Side-chain edits in a nanobody designed against a Tenacibaculum YcxB-like protein

The target was a YcxB-like protein domain-containing protein from Tenacibaculum, possibly represented here by a single domain. Its site combined a hydrophobic strand surface with a helical region bearing tyrosines and lysines.

Target sequence: MEASLKSKKYCIISSERNSYQLDLGHKTIELTFCQLLVLRKKIKYYTSFDKLEKLLNGDNYVLIFLADKSHLLYLDIPHLIELKDLIESIFI

Starting nanobody sequence: QVQLQESGGGLVQAGGSLRLSCAASGNISSIKNMGWYRQAPGKEREFVAGIFNGGPYYADSVKGRFTISRDNAKNTVYLQMNSLKPEDTAVYYCAAHDRDLIIVYWGQGTQVTVSS

Folding the sequences together gives this model.
Amino acid sequence: MEASLKSKKYCIISSERNSYQLDLGHKTIELTFCQLLVLRKKIKYYTSFDKLEKLLNGDNYVLIFLADKSHLLYLDIPHLIELKDLIESIFI
Amino acid sequence: QVQLQESGGGLVQAGGSLRLSCAASGNISSIKNMGWYRQAPGKEREFVAGIFNGGPYYADSVKGRFTISRDNAKNTVYLQMNSLKPEDTAVYYCAAHDRDLIIVYWGQGTQVTVSS
Repeated sequence: MEASLKSKKYCIISSERNSYQLDLGHKTIELTFCQLLVLRKKIKYYTSFDKLEKLLNGDNYVLIFLADKSHLLYLDIPHLIELKDLIESIFI
Repeated sequence: QVQLQESGGGLVQAGGSLRLSCAASGNISSIKNMGWYRQAPGKEREFVAGIFNGGPYYADSVKGRFTISRDNAKNTVYLQMNSLKPEDTAVYYCAAHDRDLIIVYWGQGTQVTVSS
């Protein structure tokens, strides 16, 4: 990532057993593996063709509850796709 | 079609209070999820507070200072902003979300300016 762009890639760090730290830059969210699977399902839902079409034809933002509703993510389409790619890389 | 009209913005000194209102009109029978967003000059629009699936949610930067509430009879959502800081200066937008929390309507915005 180029330093001058101020853009920030999301990252995820696997820590000790069944614990994942999702780093969003401004916020770090701790997830169990089960909570990560729930997030994966929600990301797949919001990146389906009809949902992406709706986002592109209106506003480019989605809200996602995660970690058993303890956190709320507000994502535009580029960040939603970035999160999708990140999550899927864990399940290869 | 749904129309959202914000009001209550203005100029206030740091430490002061403002109450924003967002009145929804039109075909509003399915609109149960509403929120407030703000955009400061040169920054991206960010979430402030919302009533989603019956419960209030707040951005960390405003928790404890701002309170969101709803009057279902008037189809109006309020944002009580206390202990205002200069960094709260922004255009505040009301938004309506569908049942999947995708934003489907935006208001025109109301300016809040907090002077030091």

All structures and binding changes were computed, not measured. Residues are numbered sequentially along each chain, without an antibody numbering scheme, and all edits were to the binder.

Initially, the binder's framework residues Y37 and F47 and CDR2 residues F52 and Y57 covered the target's strand residues L63, F65, L72 and Y74. CDR3 reached from this patch to the helical region.

The first mutant combined D100N and L101S in CDR3. D100 had hydrogen bonded to target Y45 and, through backbone, Y46, and formed a salt bridge with K51, while L101 lay against target L63 and F65. Binding-wise, the variant was predicted to be impaired. It could not be placed reliably, and the loss of charge, of hydrophobic bulk or of both may have been responsible.

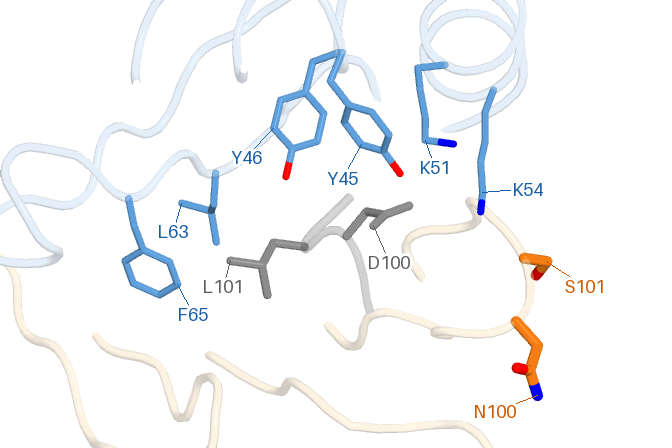
D100N and L101S overlaid on the earlier pose near target Y45, K51, L63 and F65, with old side chains gray, new ones orange and target residues blue. These views use one predicted model apiece and draw its polar contacts as dashes; the description keeps to bonds found in a majority of the models.

Y57L replaced a CDR2 tyrosine that rested on target F65 and L72. Put simply, the edit was expected to make the binder stick less tightly. No dependable pose emerged, but leucine may have fitted this surface less well than the flat ring.

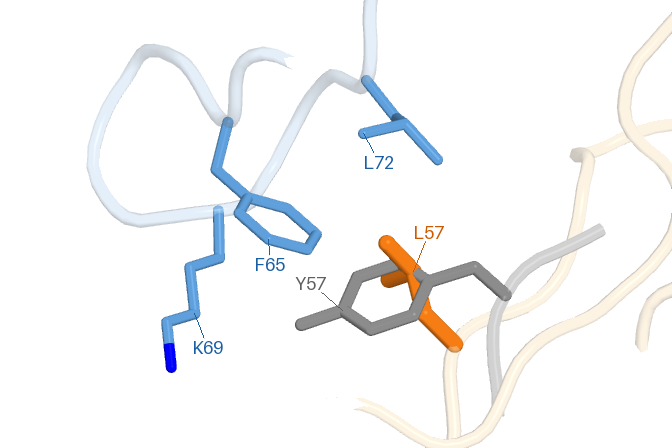
Y57L beside target F65, K69 and L72.

D98Y and I102L altered two CDR3 residues, the first salt-bridged to target K54 and the second touching target Y46 and L55. The predicted effect on affinity was detrimental. The new contacts were uncertain. Removing the charge pair was a plausible cause, although the change in branching at 102 could also have mattered.

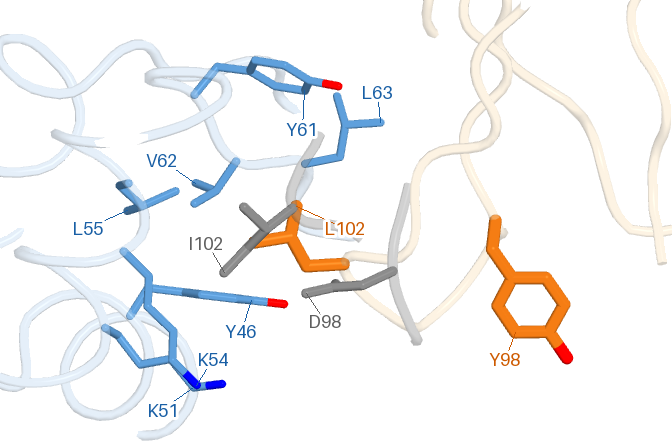
D98Y and I102L with target Y46, K54 and L55.

F52L and N53D were paired in CDR2, where F52 contacted target L63, F65 and L72, and N53 only grazed F65. In the model, binding was improved. L52 kept target L63 and F65, D53 remained marginal, and binder F47 now reached target L63. A smaller residue at 52 may have let the framework settle closer, but neither edit was tested alone. This mutant became the running best.

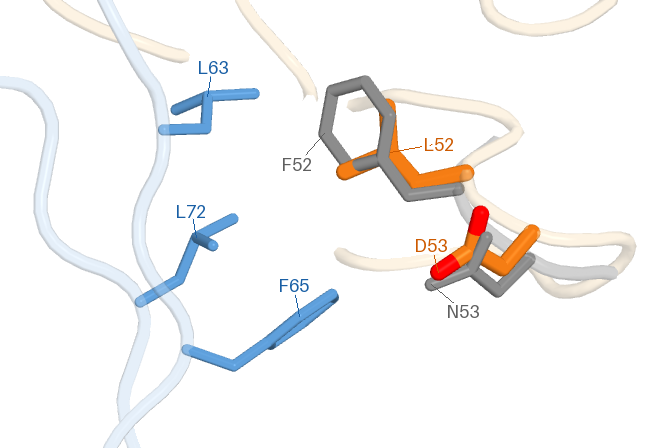
F52L and N53D facing target L63, F65 and L72.

D100S and I102L changed the aspartate that engaged target Y45, Y46 and K51 and the isoleucine now lying against target Y46, L55 and V62. The pair was predicted to make the binder stick much less tightly. No trustworthy pose was obtained. Serine may have been too short to preserve the aspartate's interactions, though its effect could not be separated from that of leucine.

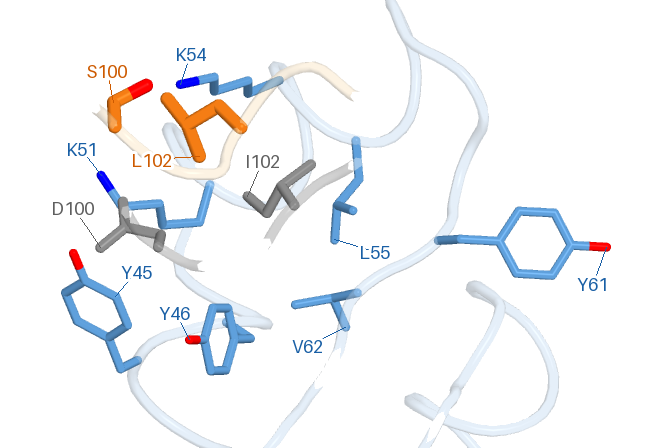
D100S and I102L overlaid on the earlier pose near target Y45, Y46, K51 and L55.

H97F and Y105R lay at opposite ends of CDR3. H97 touched target L63, whereas Y105 had no persistent partner. The computed effect on affinity was detrimental. F97 still met target L63 and R105 made no lasting contact, so the contacts did not explain the decline.

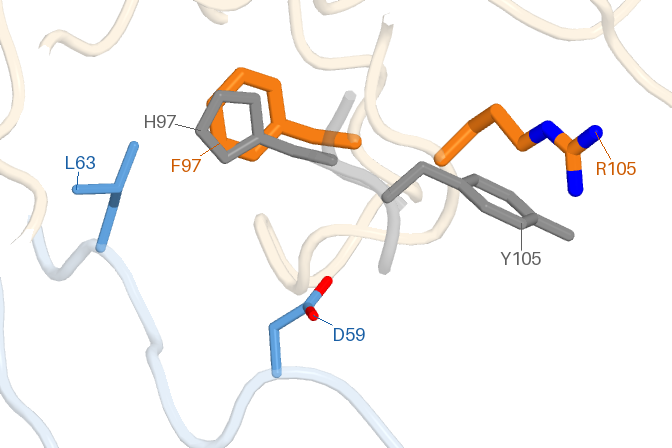
H97F and Y105R with target D59 and L63.

Y57T shortened a side chain that, in the running best, leaned on target F65. Binding-wise, this variant was modelled as impaired. T57 retained that contact, but binder F47 lost target L63, suggesting a shift in the neighboring packing.

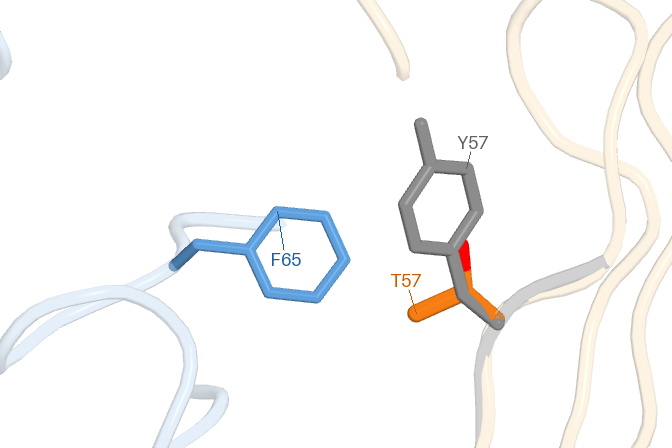
Y57T beside target F65, with the old binder overlaid on the new pose.

Y57D and V104I changed the same tyrosine on target F65 and a CDR3 valine that brushed target K54. Put simply, the binder was expected to hold far less tightly. Its placement was unresolved. A carboxylate against a hydrophobic patch would probably be costly, although V104I may have contributed.

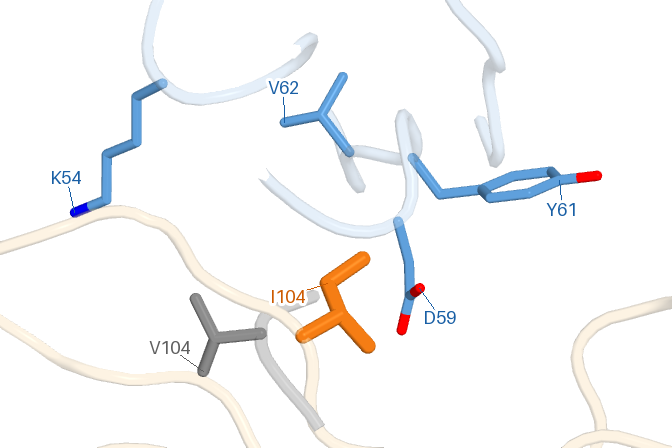
V104I overlaid on the earlier pose near target K54, D59, Y61 and V62.

D100I altered only the aspartate that interacted with target Y45, Y46 and K51. The predicted effect on affinity was strongly detrimental. No reliable complex resulted, but this single edit showed the position's sensitivity, probably because isoleucine offers neither side-chain hydrogen bonds nor a negative charge near the target's lysines.

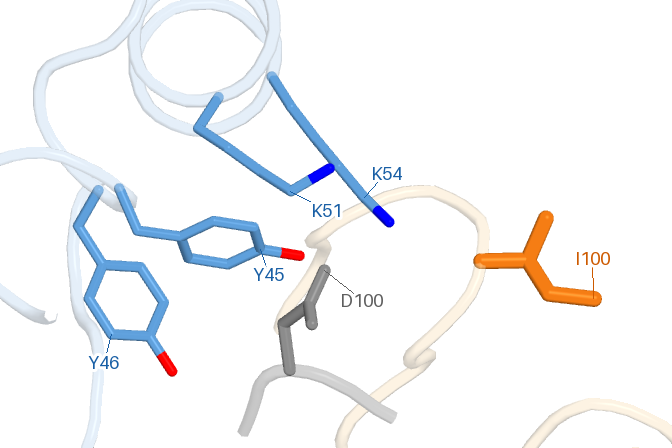
D100I overlaid on the earlier pose among target Y45, Y46, K51 and K54.

Y57T was next combined with I103P in CDR3. Y57 rested on target F65, while I103 contacted target Y61 and Y74 and shared a backbone hydrogen bond with Y61. Predicted binding was improved. T57 touched target F65 and L72, whereas P103, which lacks a backbone NH, only skimmed Y61. Since Y57T alone had been unfavorable in the same background, the gain appeared to depend on proline, perhaps through a stiffer loop. Both edits were carried forward.

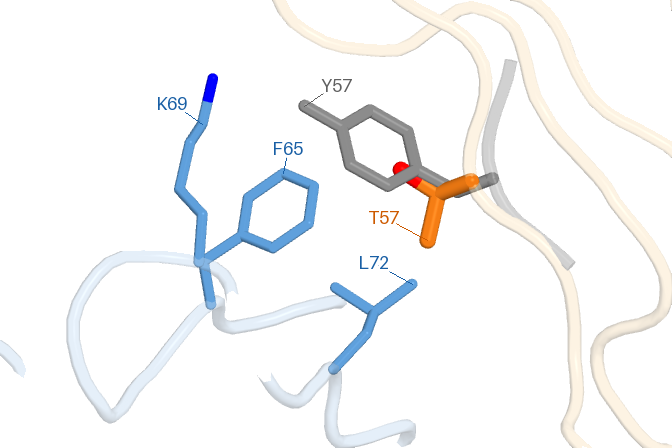
Y57T with target F65, K69 and L72.

D100W and V104E replaced the aspartate held by target Y45, Y46 and K51 and the valine at the edge of target K54. Together they were predicted to make the binder stick much less tightly. The geometry was uncertain. Losing the aspartate could have sufficed, given D100I, so the role of E104 remained unknown.

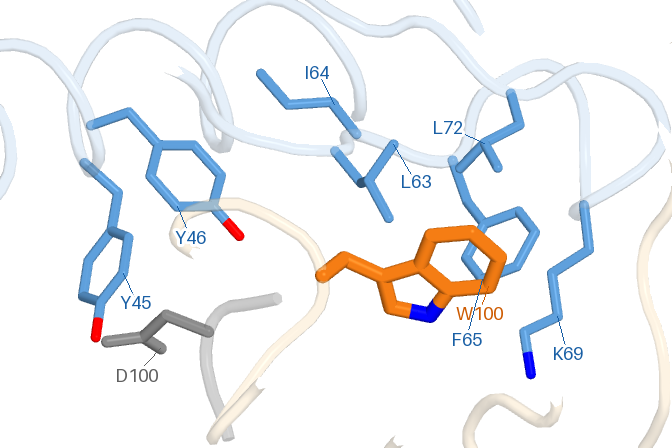
D100W overlaid on the earlier pose near target Y45, Y46, L63 and F65.

L52I and D53E were conservative CDR2 edits. L52 sat against target L63 and F65, and D53 by now formed a salt bridge with target K69. The computed effect on affinity was severely detrimental. No pose could be assigned with confidence. Branching nearer the backbone at 52 or a longer acid at 53 may have disturbed a close fit.

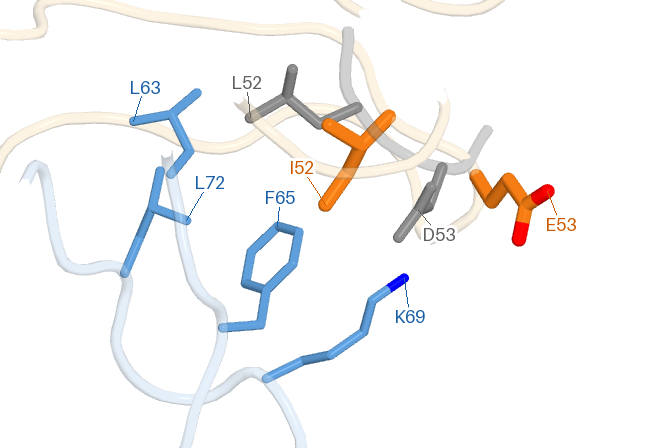
L52I and D53E overlaid on the earlier pose near target L63, F65 and K69.

D53W and I102Q replaced the acid paired with target K69 and the isoleucine nestled against target K54, L55 and V62. Binding-wise, the variant was predicted to be greatly impaired. Its contacts could not be established, but a lost salt bridge and a polar amide in hydrophobic surroundings were both plausible causes.

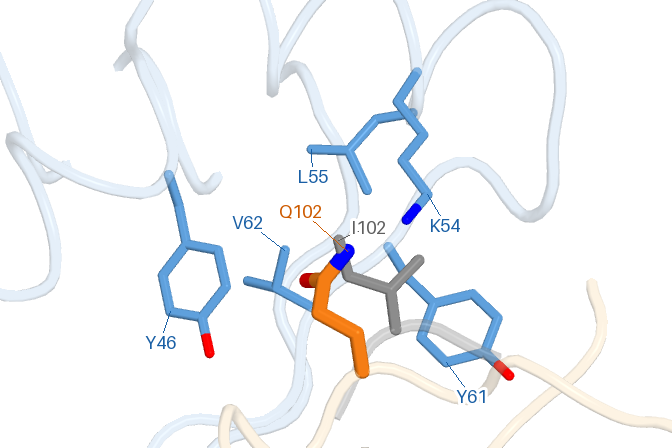
I102Q with target Y46, K54, L55 and V62.

I102F put an aromatic ring in place of that same isoleucine, which touched target K54, L55 and V62. The edit was expected to make the binder stick more tightly. F102 kept those neighbors and added target Y46 and K51, probably filling the space more completely. Binder E44 gained a hydrogen bond to target Y61, while binder D100 lost its salt bridge to target K51, suggesting that this pairing was dispensable here. The mutant became the running best.

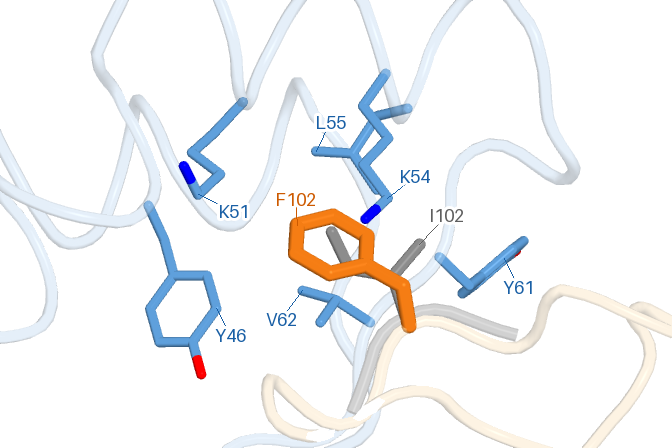
I102F among target Y46, K51, K54, L55 and V62.

V104K changed a residue that no longer touched the target consistently. The predicted effect on affinity was strongly detrimental. The mutant had no reliable pose, so repulsion from nearby target K54 or an altered CDR3 shape remained conjecture.

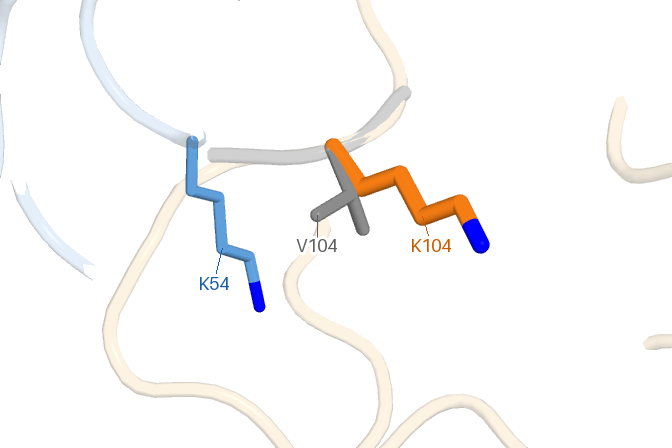
V104K overlaid on the earlier pose near target K54.

R99K exchanged basic residues at a CDR3 position without a stable target partner. In the model, binding was essentially unchanged. K99 only grazed target Y45, consistent with a peripheral position where the charge was preserved. The edit was not kept.

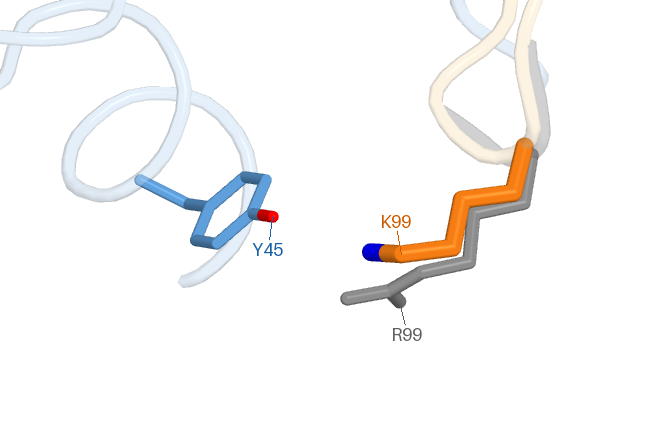
R99K beside target Y45.

L101M replaced a leucine that lay on target L63 and F65 and shared a backbone hydrogen bond with L63. Put simply, it was predicted to make the binder stick far less tightly. M101 kept its interactions with target L63 but lost F65, suggesting that branched leucine fitted this patch better than flexible methionine.

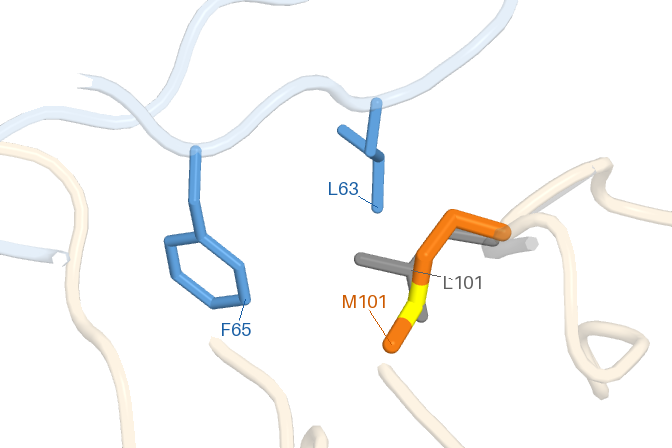
L101M against target L63 and F65.

The best design overall carried F52L, N53D, Y57T, I102F and I103P. Its predicted binding was far better than that of the starting nanobody, and its interface was modelled with moderate confidence.

Final sequence: QVQLQESGGGLVQAGGSLRLSCAASGNISSIKNMGWYRQAPGKEREFVAGILDGGPTYADSVKGRFTISRDNAKNTVYLQMNSLKPEDTAVYYCAAHDRDLFPVYWGQGTQVTVSS

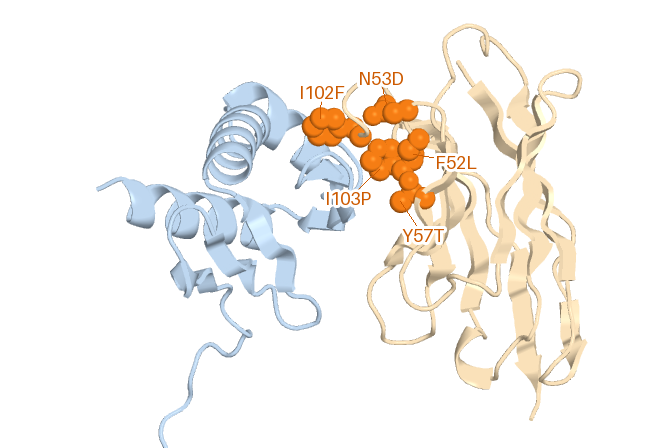
The final complex, with the target pale blue, the binder pale orange and side chains differing from the start shown as orange spheres.

The predictions favored a binder that covered target L63, F65, L72 and Y74 with closely fitting, uncharged side chains: aromatics at 37 and 47, leucines at 52 and 101, and threonine at 57 when accompanied by proline at 103. Against the helical region, they favored phenylalanine at 102 and aspartate at 100, hydrogen bonded to target Y45 and, through backbone, Y46. Polar contacts bordered this core, with binder D98 meeting target K54, binder E44 meeting target Y61, and binder R45 and W106 meeting target D59. Single edits argued against isoleucine at 100, methionine at 101, lysine at 104 and shrinking Y57 on its own. Paired edits cautioned, less specifically, against other replacements of D100, changing the aspartates at 53 or 98, and placing an acid at 57 or a polar side chain at 101 or 102.